The starting design is a 121-residue nanobody (VHH) directed at a response regulator receiver domain-containing protein from Cytophagales. The target sequence may represent only one domain of that protein.

Target sequence: MKKKVLYVEDDAINALVMKKLLGTHYDVSHTPDGETCLALLATEPFDMILMDINLGHGQMNGVEILHAIKNNPTTAGITVIAVTSYALPEDEQRFLQEGFSDYLAKPVDRKLLLDTLHQYLG

Starting design: DVQLQESGGGSVQAGGSLTLSCTASGLINRNGLLGWYRQAPGKERELIATINKDGREYYKDSVQGRFIITRDNTGDNTKSTVTLQMNRLKPEDTAVYYCNTFDSKTFSLTWGQGTRVTVSS

Here is the predicted structure of the unmutated complex.
Amino acid sequence: MKKKVLYVEDDAINALVMKKLLGTHYDVSHTPDGETCLALLATEPFDMILMDINLGHGQMNGVEILHAIKNNPTTAGITVIAVTSYALPEDEQRFLQEGFSDYLAKPVDRKLLLDTLHQYLG
Amino acid sequence: DVQLQESGGGSVQAGGSLTLSCTASGLINRNGLLGWYRQAPGKERELIATINKDGREYYKDSVQGRFIITRDNTGDNTKSTVTLQMNRLKPEDTAVYYCNTFDSKTFSLTWGQGTRVTVSS
Repeated sequence: MKKKVLYVEDDAINALVMKKLLGTHYDVSHTPDGETCLALLATEPFDMILMDINLGHGQMNGVEILHAIKNNPTTAGITVIAVTSYALPEDEQRFLQEGFSDYLAKPVDRKLLLDTLHQYLG
Repeated sequence: DVQLQESGGGSVQAGGSLTLSCTASGLINRNGLLGWYRQAPGKERELIATINKDGREYYKDSVQGRFIITRDNTGDNTKSTVTLQMNRLKPEDTAVYYCNTFDSKTFSLTWGQGTRVTVSS
């Protein structure tokens, strides 16, 4: 059975690209916002979440969504990888301190993406 | 205290259309995610569409392009109406359809009682 990956991303083009990059290896679902992400997690299991940090003005950001996931015992164990447009070394350390399992810088390199997911999903 | 009331279910031939409506009332409707789940016979309930407070829409791949969710708030915190326009219906769309709201702070779902949709071939 393919492992299930949830991609949280507000940009429809980025979501399409990610689905095409991962779809032959993983069962990929996409949501455009944090509330929908959390609602989906309440009723379906996932092995990993790829979490865009910036989801637009007025929306839950990826750190807020992560905290909601970690505060719920039924979802707290899911591997959550940050996906970010900019990652200075101090940003990486900050994401890991918040509880992200790893991070990927945008634009995401295909080989690095697949290698990273394989590292966490086997 | 959110109350959800669905309407609009019924029987239709394949290729037809139906519109489901749901009134969500209570103190949390401004911040709540509104959506539709469905449960086909012998299957688990599945999320098929949502619309958040800012109008961002989600659709499950199986209904994308055929179903349209819309939300109409009254301009205060007491009432929202959400609709699901279902076009080009297929026999596999036969299910009980549930309106729901989700509160991300409490991680809790509130359900309507469901409305049955039957699509005959």

Residues are numbered sequentially along each chain, not by an antibody scheme. All structures and changes in binding described here are computed predictions, not measurements.

The nanobody sits against a target helix and its neighbouring loops. In CDR1, Leu33 rests on the target's Glu35. In CDR2, Thr50 hydrogen-bonds to the target's Thr36, Asn52 and Asp54 to its Gln59, and Lys53 and Arg56 to its backbone, while Tyr58 covers the target's Thr31, Pro32 and Thr36. In CDR3, Phe102 and Phe107 share the target's Leu38. Framework residues Tyr37 and Leu47 meet the target's Thr43 and Leu40, and Lys60 and Asp61 form salt bridges with its Glu44 and Lys19, respectively.

Each round makes an edit to the template, the best design so far, and is judged against it.

## Round 1: D54G

In silico, D54G should raise affinity for the target. Asp54 in CDR2 hydrogen-bonds to the target's Gln59, which glycine only grazes. The binder's Asn52 gains a hydrogen bond to the target's Glu35, and Arg56 settles against the target's Pro32 and Asp33. In exchange, the binder loses the Asn52 packing on Asp33, the Lys53 bond to the target's Gly58 backbone and the Lys60 salt bridge. Removing a negative charge from a loop that faces acidic residues plausibly outweighs these losses. D54G enters the template.

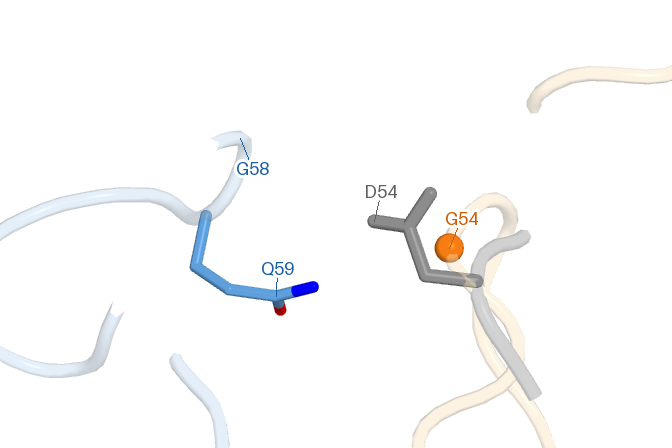
D54G beside the target's Gly58 and Gln59, with the old side chain in gray, the new one in orange and target residues in blue. Dashes in these pictures mark polar contacts in a single prediction; the text follows the consensus of the predictions, so the two can differ.

## Round 2: T50V

Carrying T50V, the binder is predicted to be impaired in binding relative to the template. Valine has nearly the shape of threonine and still touches the target's Thr36, but it has no hydroxyl to hydrogen-bond with it. Further along CDR2, Asn52 loses its bonds to the target's Glu35 and Gln59, and Arg56 its bond to the target's Leu55 backbone. The hydroxyl may therefore help hold the whole loop in register. Thr50 stays.

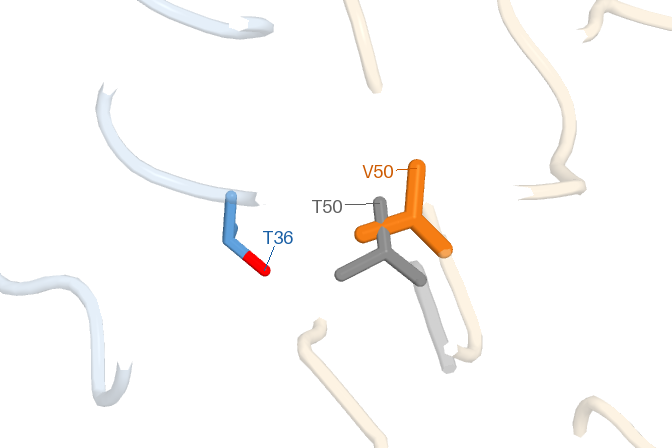
T50V and the target's Thr36.

## Round 3: L33T

The expectation is that L33T greatly weakens binding. Leu33 in CDR1 lies against the target's Glu35, whose side chain offers a nonpolar stem beneath its charged tip. The shorter threonine hardly reaches it, and the binder's Asn52 loses its bond to the same glutamate. New framework contacts from Tyr37 and Lys60 do not compensate, which suggests that covering Glu35 matters more. The edit is discarded.

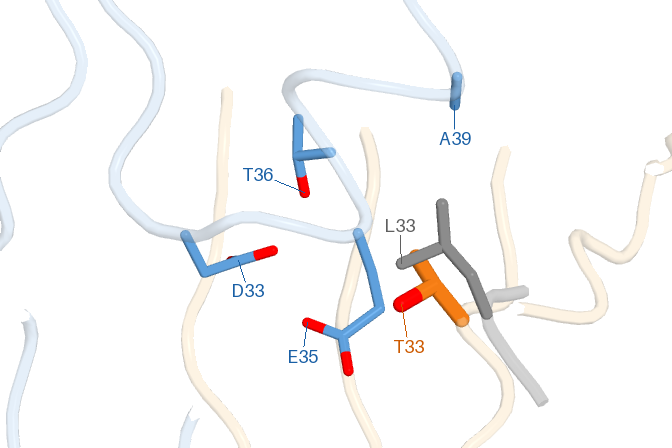
L33T with the target's Asp33, Glu35, Thr36 and Ala39.

## Round 4: S104N

For variant S104N, computed target affinity is much lower than the template's. Ser104 in CDR3 makes only marginal contact with the target's Leu38. Asparagine brushes the target's Glu35, Leu38 and Met60 without forming a firm interaction. A polar amide may give up water near these largely nonpolar side chains and find no partner in return, but the contacts do not account for so large a loss. Ser104 is retained.

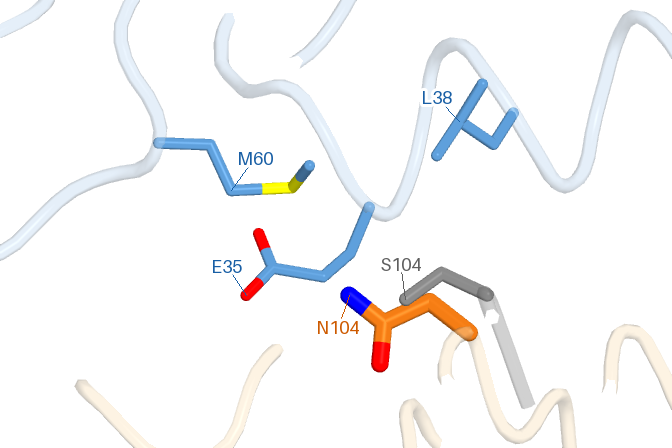
S104N near the target's Glu35, Leu38 and Met60.

## Round 5: L109Y

As a variant of the template, L109Y is modelled as a far weaker binder. Leu109 in CDR3 only skims the target's Ala42 and Thr43. Tyrosine presses against both and hydrogen-bonds to the target's Ala39 backbone, while the binder's Tyr37 loses contact with Thr43. The added contacts bring no benefit, perhaps because the bulky ring strains the fit against the helix. The template is unchanged.

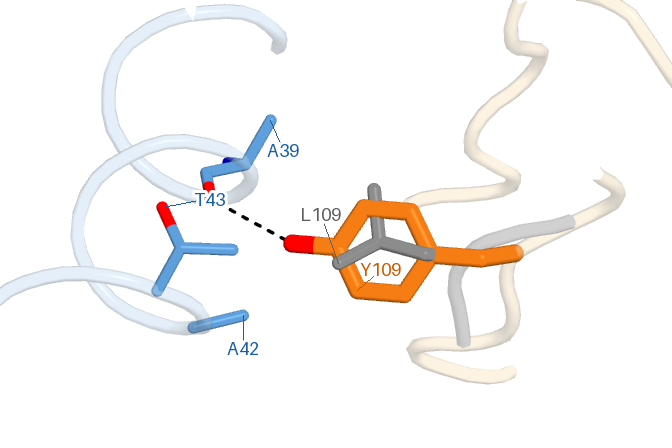
L109Y with the target's Ala39, Ala42 and Thr43.

## Round 6: F107L

Evaluated computationally, F107L hurts binding severely. Phe107 in CDR3 spans the target's Leu38, Ala42, Asn72 and Thr75. Leucine gives up this patch and meets the target's Ala68 instead. The change spreads to CDR2, where Asn52 loses the target's Glu35 and Arg56 its Asp33, although the framework gains contacts. A broad aromatic ring seems to seat the binder in a way that a smaller hydrophobic group cannot. Phe107 is kept.

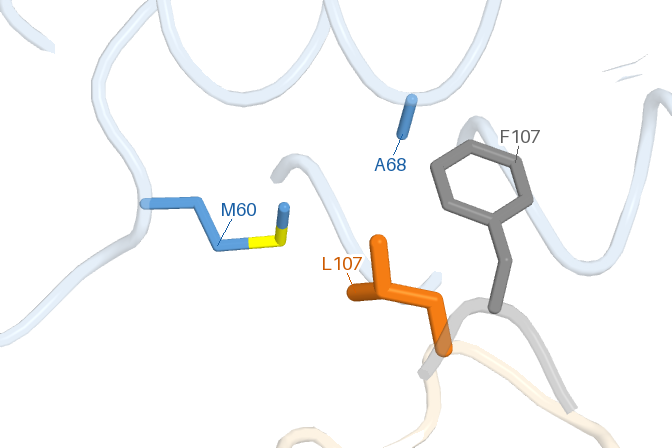
F107L, with the old binder laid onto the new pose, beside the target's Met60 and Ala68.

## Round 7: Y58L

In silico, Y58L should lower affinity sharply. Leucine at this CDR2 position preserves the tyrosine's contacts with the target's Thr31 and Pro32, but not with Thr36. The binder's Thr50 and Asn52 also lose hydrogen bonds, to the target's Thr36 and to its Glu35 and Gln59, respectively. A new salt bridge from Arg56 to the target's Asp33 does not make up the difference. The ring probably braces the polar contacts beside it, and Tyr58 remains.

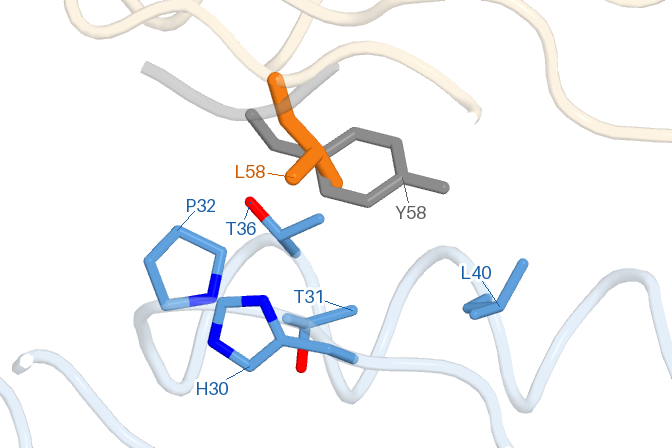
Y58L with the target's His30, Thr31, Pro32, Thr36 and Leu40.

## Round 8: N52D

With N52D, the binder's predicted binding is strongly impaired. In this comparison, Asn52 in CDR2 hydrogen-bonds to the target's Asp33, Glu35 and Gln59. Aspartate is similar in size, but it cannot donate side-chain hydrogen bonds and brings a negative charge close to Asp33. The binder's Arg56 also loses its bond to the target's Leu55 backbone. Repulsion and the missing donor are the likely causes, and the edit is dropped.

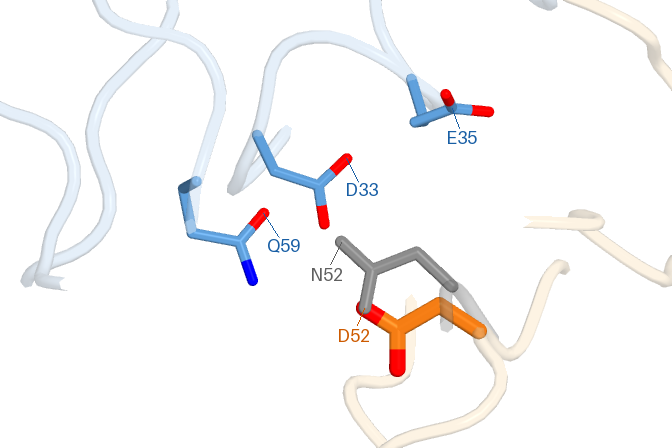
N52D facing the target's Asp33, Glu35 and Gln59.

## Round 9: L33Y

L33Y is expected to weaken binding. Tyrosine keeps the leucine's contact with the target's Glu35 and extends to its Ala39, and the binder's Tyr37 gains hydrogen bonds to the helix. However, Asn52 loses its bond to Glu35, and Arg56 comes away from the target's Asp33. The penalty is milder than with threonine, consistent with a ring that covers Glu35 but disturbs CDR2. Leu33 stays.

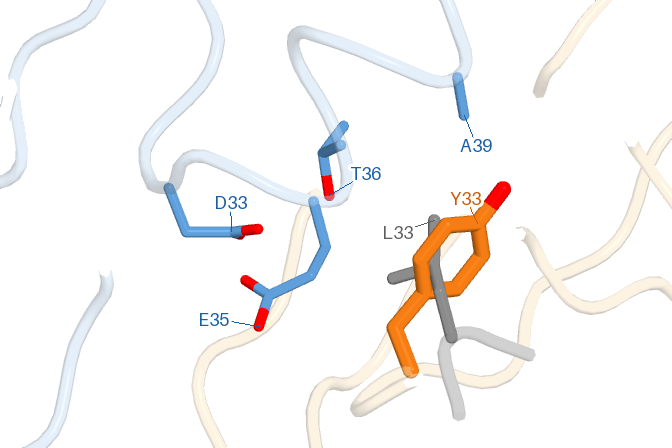
L33Y with the target's Asp33, Glu35, Thr36 and Ala39.

## Round 10: R56Y

Variant R56Y has a predicted affinity similar to the template's. Arg56 in CDR2 lies across the target's Pro32, Asp33 and Gln59 and hydrogen-bonds to the backbone of its Pro32 and Leu55. Tyrosine keeps the packing without those bonds or the positive charge. Covering this surface thus appears to matter more than the particular chemistry of arginine. With no gain, the template keeps Arg56.

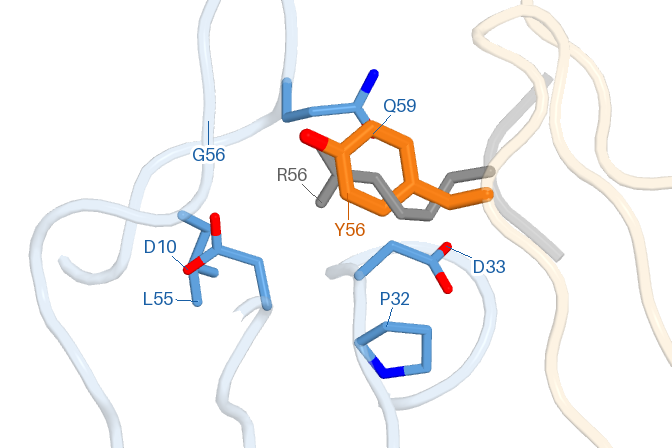
R56Y among the target's Pro32, Asp33, Leu55 and Gln59.

## Round 11: S104I

As a variant of the template, S104I is computed to be an about equally effective binder. Where serine scarcely reaches the target's Leu38, isoleucine fits against both Leu38 and Met60, and the binder's Phe107 picks up the target's Leu41. Set beside the asparagine result, this suggests that a larger side chain is tolerated here if it is nonpolar. The extra packing yields no evident gain, and the edit is not adopted.

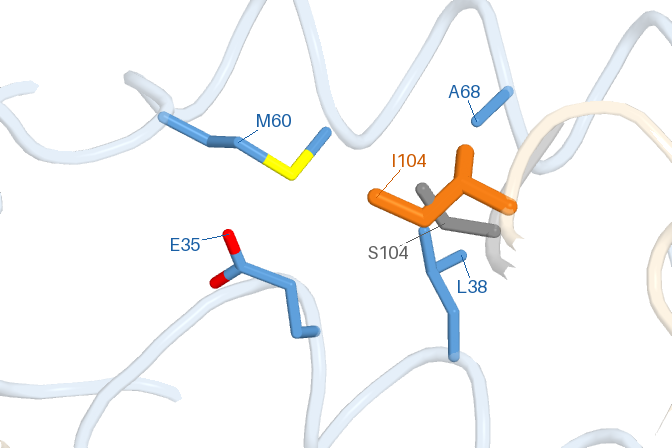
S104I with the target's Glu35, Leu38, Met60 and Ala68.

## Round 12: L109Q

When modelled, L109Q helps binding. Leucine lightly touches the target's Ala42 and Thr43, and glutamine only Thr43. The binder also loses the Tyr37 contact with Thr43 and the Phe107 contact with Ala42, so the contacts do not explain the improvement. A flexible, polar side chain may suit this fringe position better than either leucine or a bulky ring. L109Q joins D54G in the template.

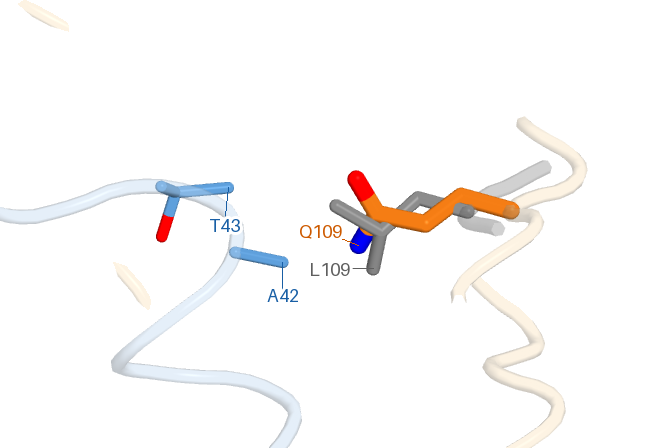
L109Q beside the target's Ala42 and Thr43.

## Round 13: N31D

In silico, N31D should not appreciably alter affinity. Neither asparagine nor aspartate at this CDR1 position makes a persistent contact with the target. The substitution that is costly at binder position 52 is tolerated here, presumably because the charge stays clear of the target's acidic residues. Asn31 is retained.

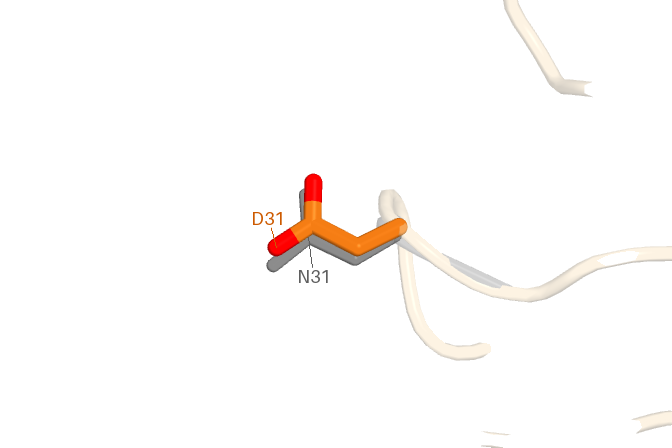
N31D, with no target residue close enough to be drawn.

## Round 14: N31E

Carrying N31E, the binder is essentially unchanged in predicted binding. Glutamate reaches one methylene further than aspartate, yet like the original asparagine it finds no lasting partner on the target. Both results suggest that this position lies outside the interface. The template stays as it is.

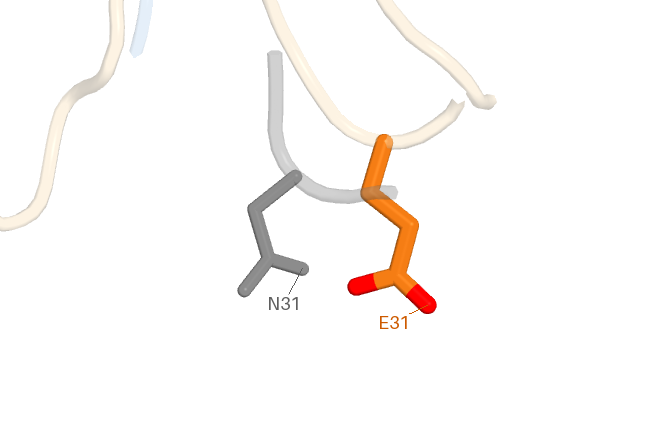
N31E, with no target residue near enough to appear.

## Round 15: L33N

The prediction is that L33N weakens binding drastically. In the current template, Leu33 rests on the target's Glu35 and Thr36. With asparagine, the complex cannot be modelled with confidence, so no new contacts can be assigned. Together with threonine and tyrosine, this result points to a need for a medium-sized hydrophobic side chain. Leu33 is kept.

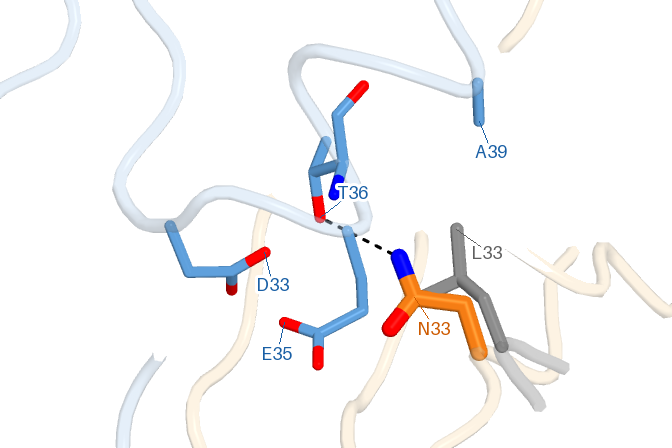
L33N with the target's Asp33, Glu35, Thr36 and Ala39.

## Round 16: G54Y

For variant G54Y, modelled affinity is about level with the template's. Glycine makes little contact with the target's Gln59, whereas tyrosine lies against its Gly58 and Gln59 and hydrogen-bonds to the Gly58 backbone. Since such different residues fare alike, the benefit in round 1 more likely comes from removing aspartate than from glycine's small size or flexibility. Gly54 remains.

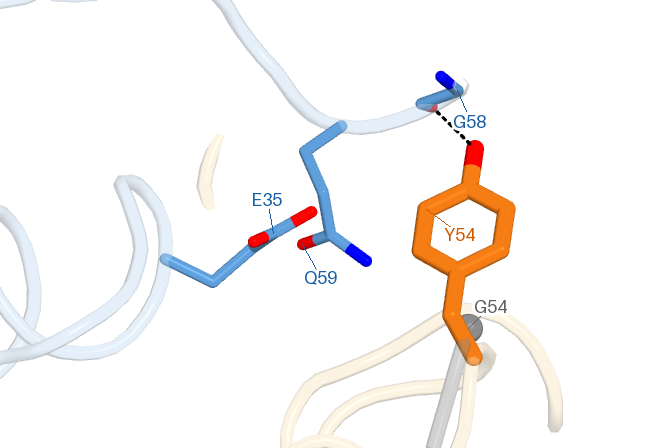
G54Y near the target's Glu35, Gly58 and Gln59.

## Round 17: N52D

As a variant of the template, which now includes L109Q, N52D is predicted to be a much weaker binder. Asn52 hydrogen-bonds to the target's Glu35 and Gln59, whereas aspartate sits close to the like charges of its Asp33 and Glu35. The binder's Arg56 and Lys60 gain salt bridges to the target's Asp33 and Glu44, without rescuing the design. The agreement with round 8 supports the need for a hydrogen-bond donor free of negative charge. The edit is again discarded.

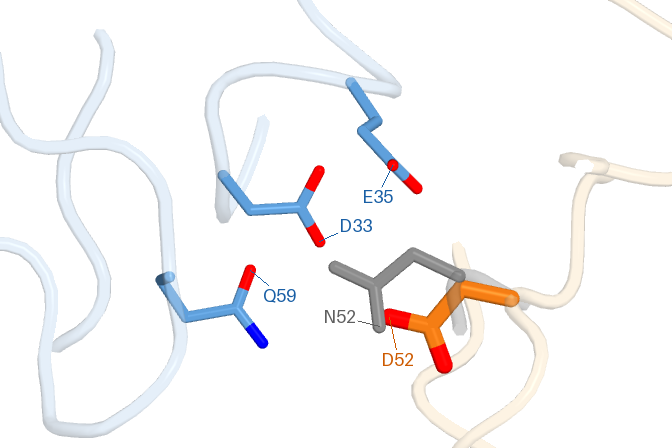
N52D beside the target's Asp33, Glu35 and Gln59.

## Round 18: R56L

In the computed comparison, R56L hurts binding. Leucine keeps contact with the target's Pro32 and Asp33, but loses both Gln59 and the backbone hydrogen bonds, and the binder's Asn52 lets go of the target's Glu35. Tyrosine also lacks those backbone bonds yet is tolerated, so the shorter reach toward Gln59 is the likelier cause. Arg56 stays.

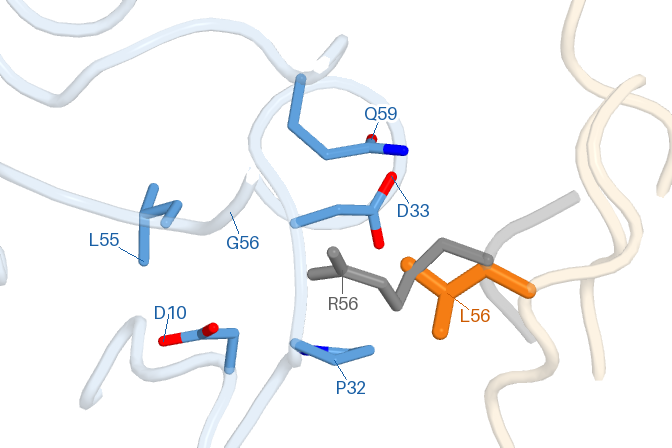
R56L among the target's Pro32, Asp33, Leu55 and Gln59.

## The resulting design

The best design overall is D54G/L109Q. It is predicted to bind far better than the starting design, and its interface is modelled with confidence.

Final sequence: DVQLQESGGGSVQAGGSLTLSCTASGLINRNGLLGWYRQAPGKERELIATINKGGREYYKDSVQGRFIITRDNTGDNTKSTVTLQMNRLKPEDTAVYYCNTFDSKTFSQTWGQGTRVTVSS

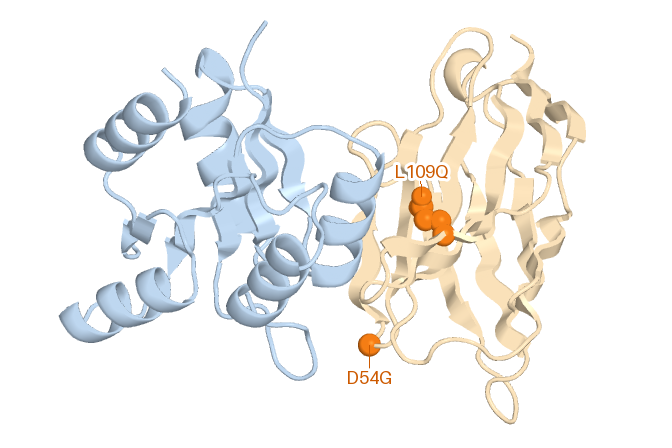
The whole final complex, with the target in pale blue, the binder in pale orange and the side chains that differ from the start as orange spheres.

## What the target wants

The predictions favor a binder that combines hydrophobic cover of the helix with hydrogen bonds around the target's Glu35, Thr36 and Gln59. Binder position 33 is best served by leucine over the target's Glu35 and Thr36. Aromatic rings are preferred at 58, over the target's Thr31, Pro32 and Thr36, and at 107, against its Leu38 and Asn72. Binder position 50 calls for a hydroxyl, 52 for a neutral hydrogen-bond donor, and 56 for a side chain long enough to reach the target's Gln59, such as arginine or tyrosine. The binder's Leu47, Asp61 and Phe102 also contact the target in the final model, but are untested.

There is more freedom at binder position 31, at 54 (glycine or tyrosine) and at 104 (serine or isoleucine), while glutamine is the best residue tried at 109. The predictions argue against aspartate at 52 or 54, near the target's acidic patch, and against short polar residues at 33, asparagine at 104 and a bulky ring at 33 or 109. Added contacts alone are a poor guide, since both edits carried forward reduce the edited residue's own contact with the target.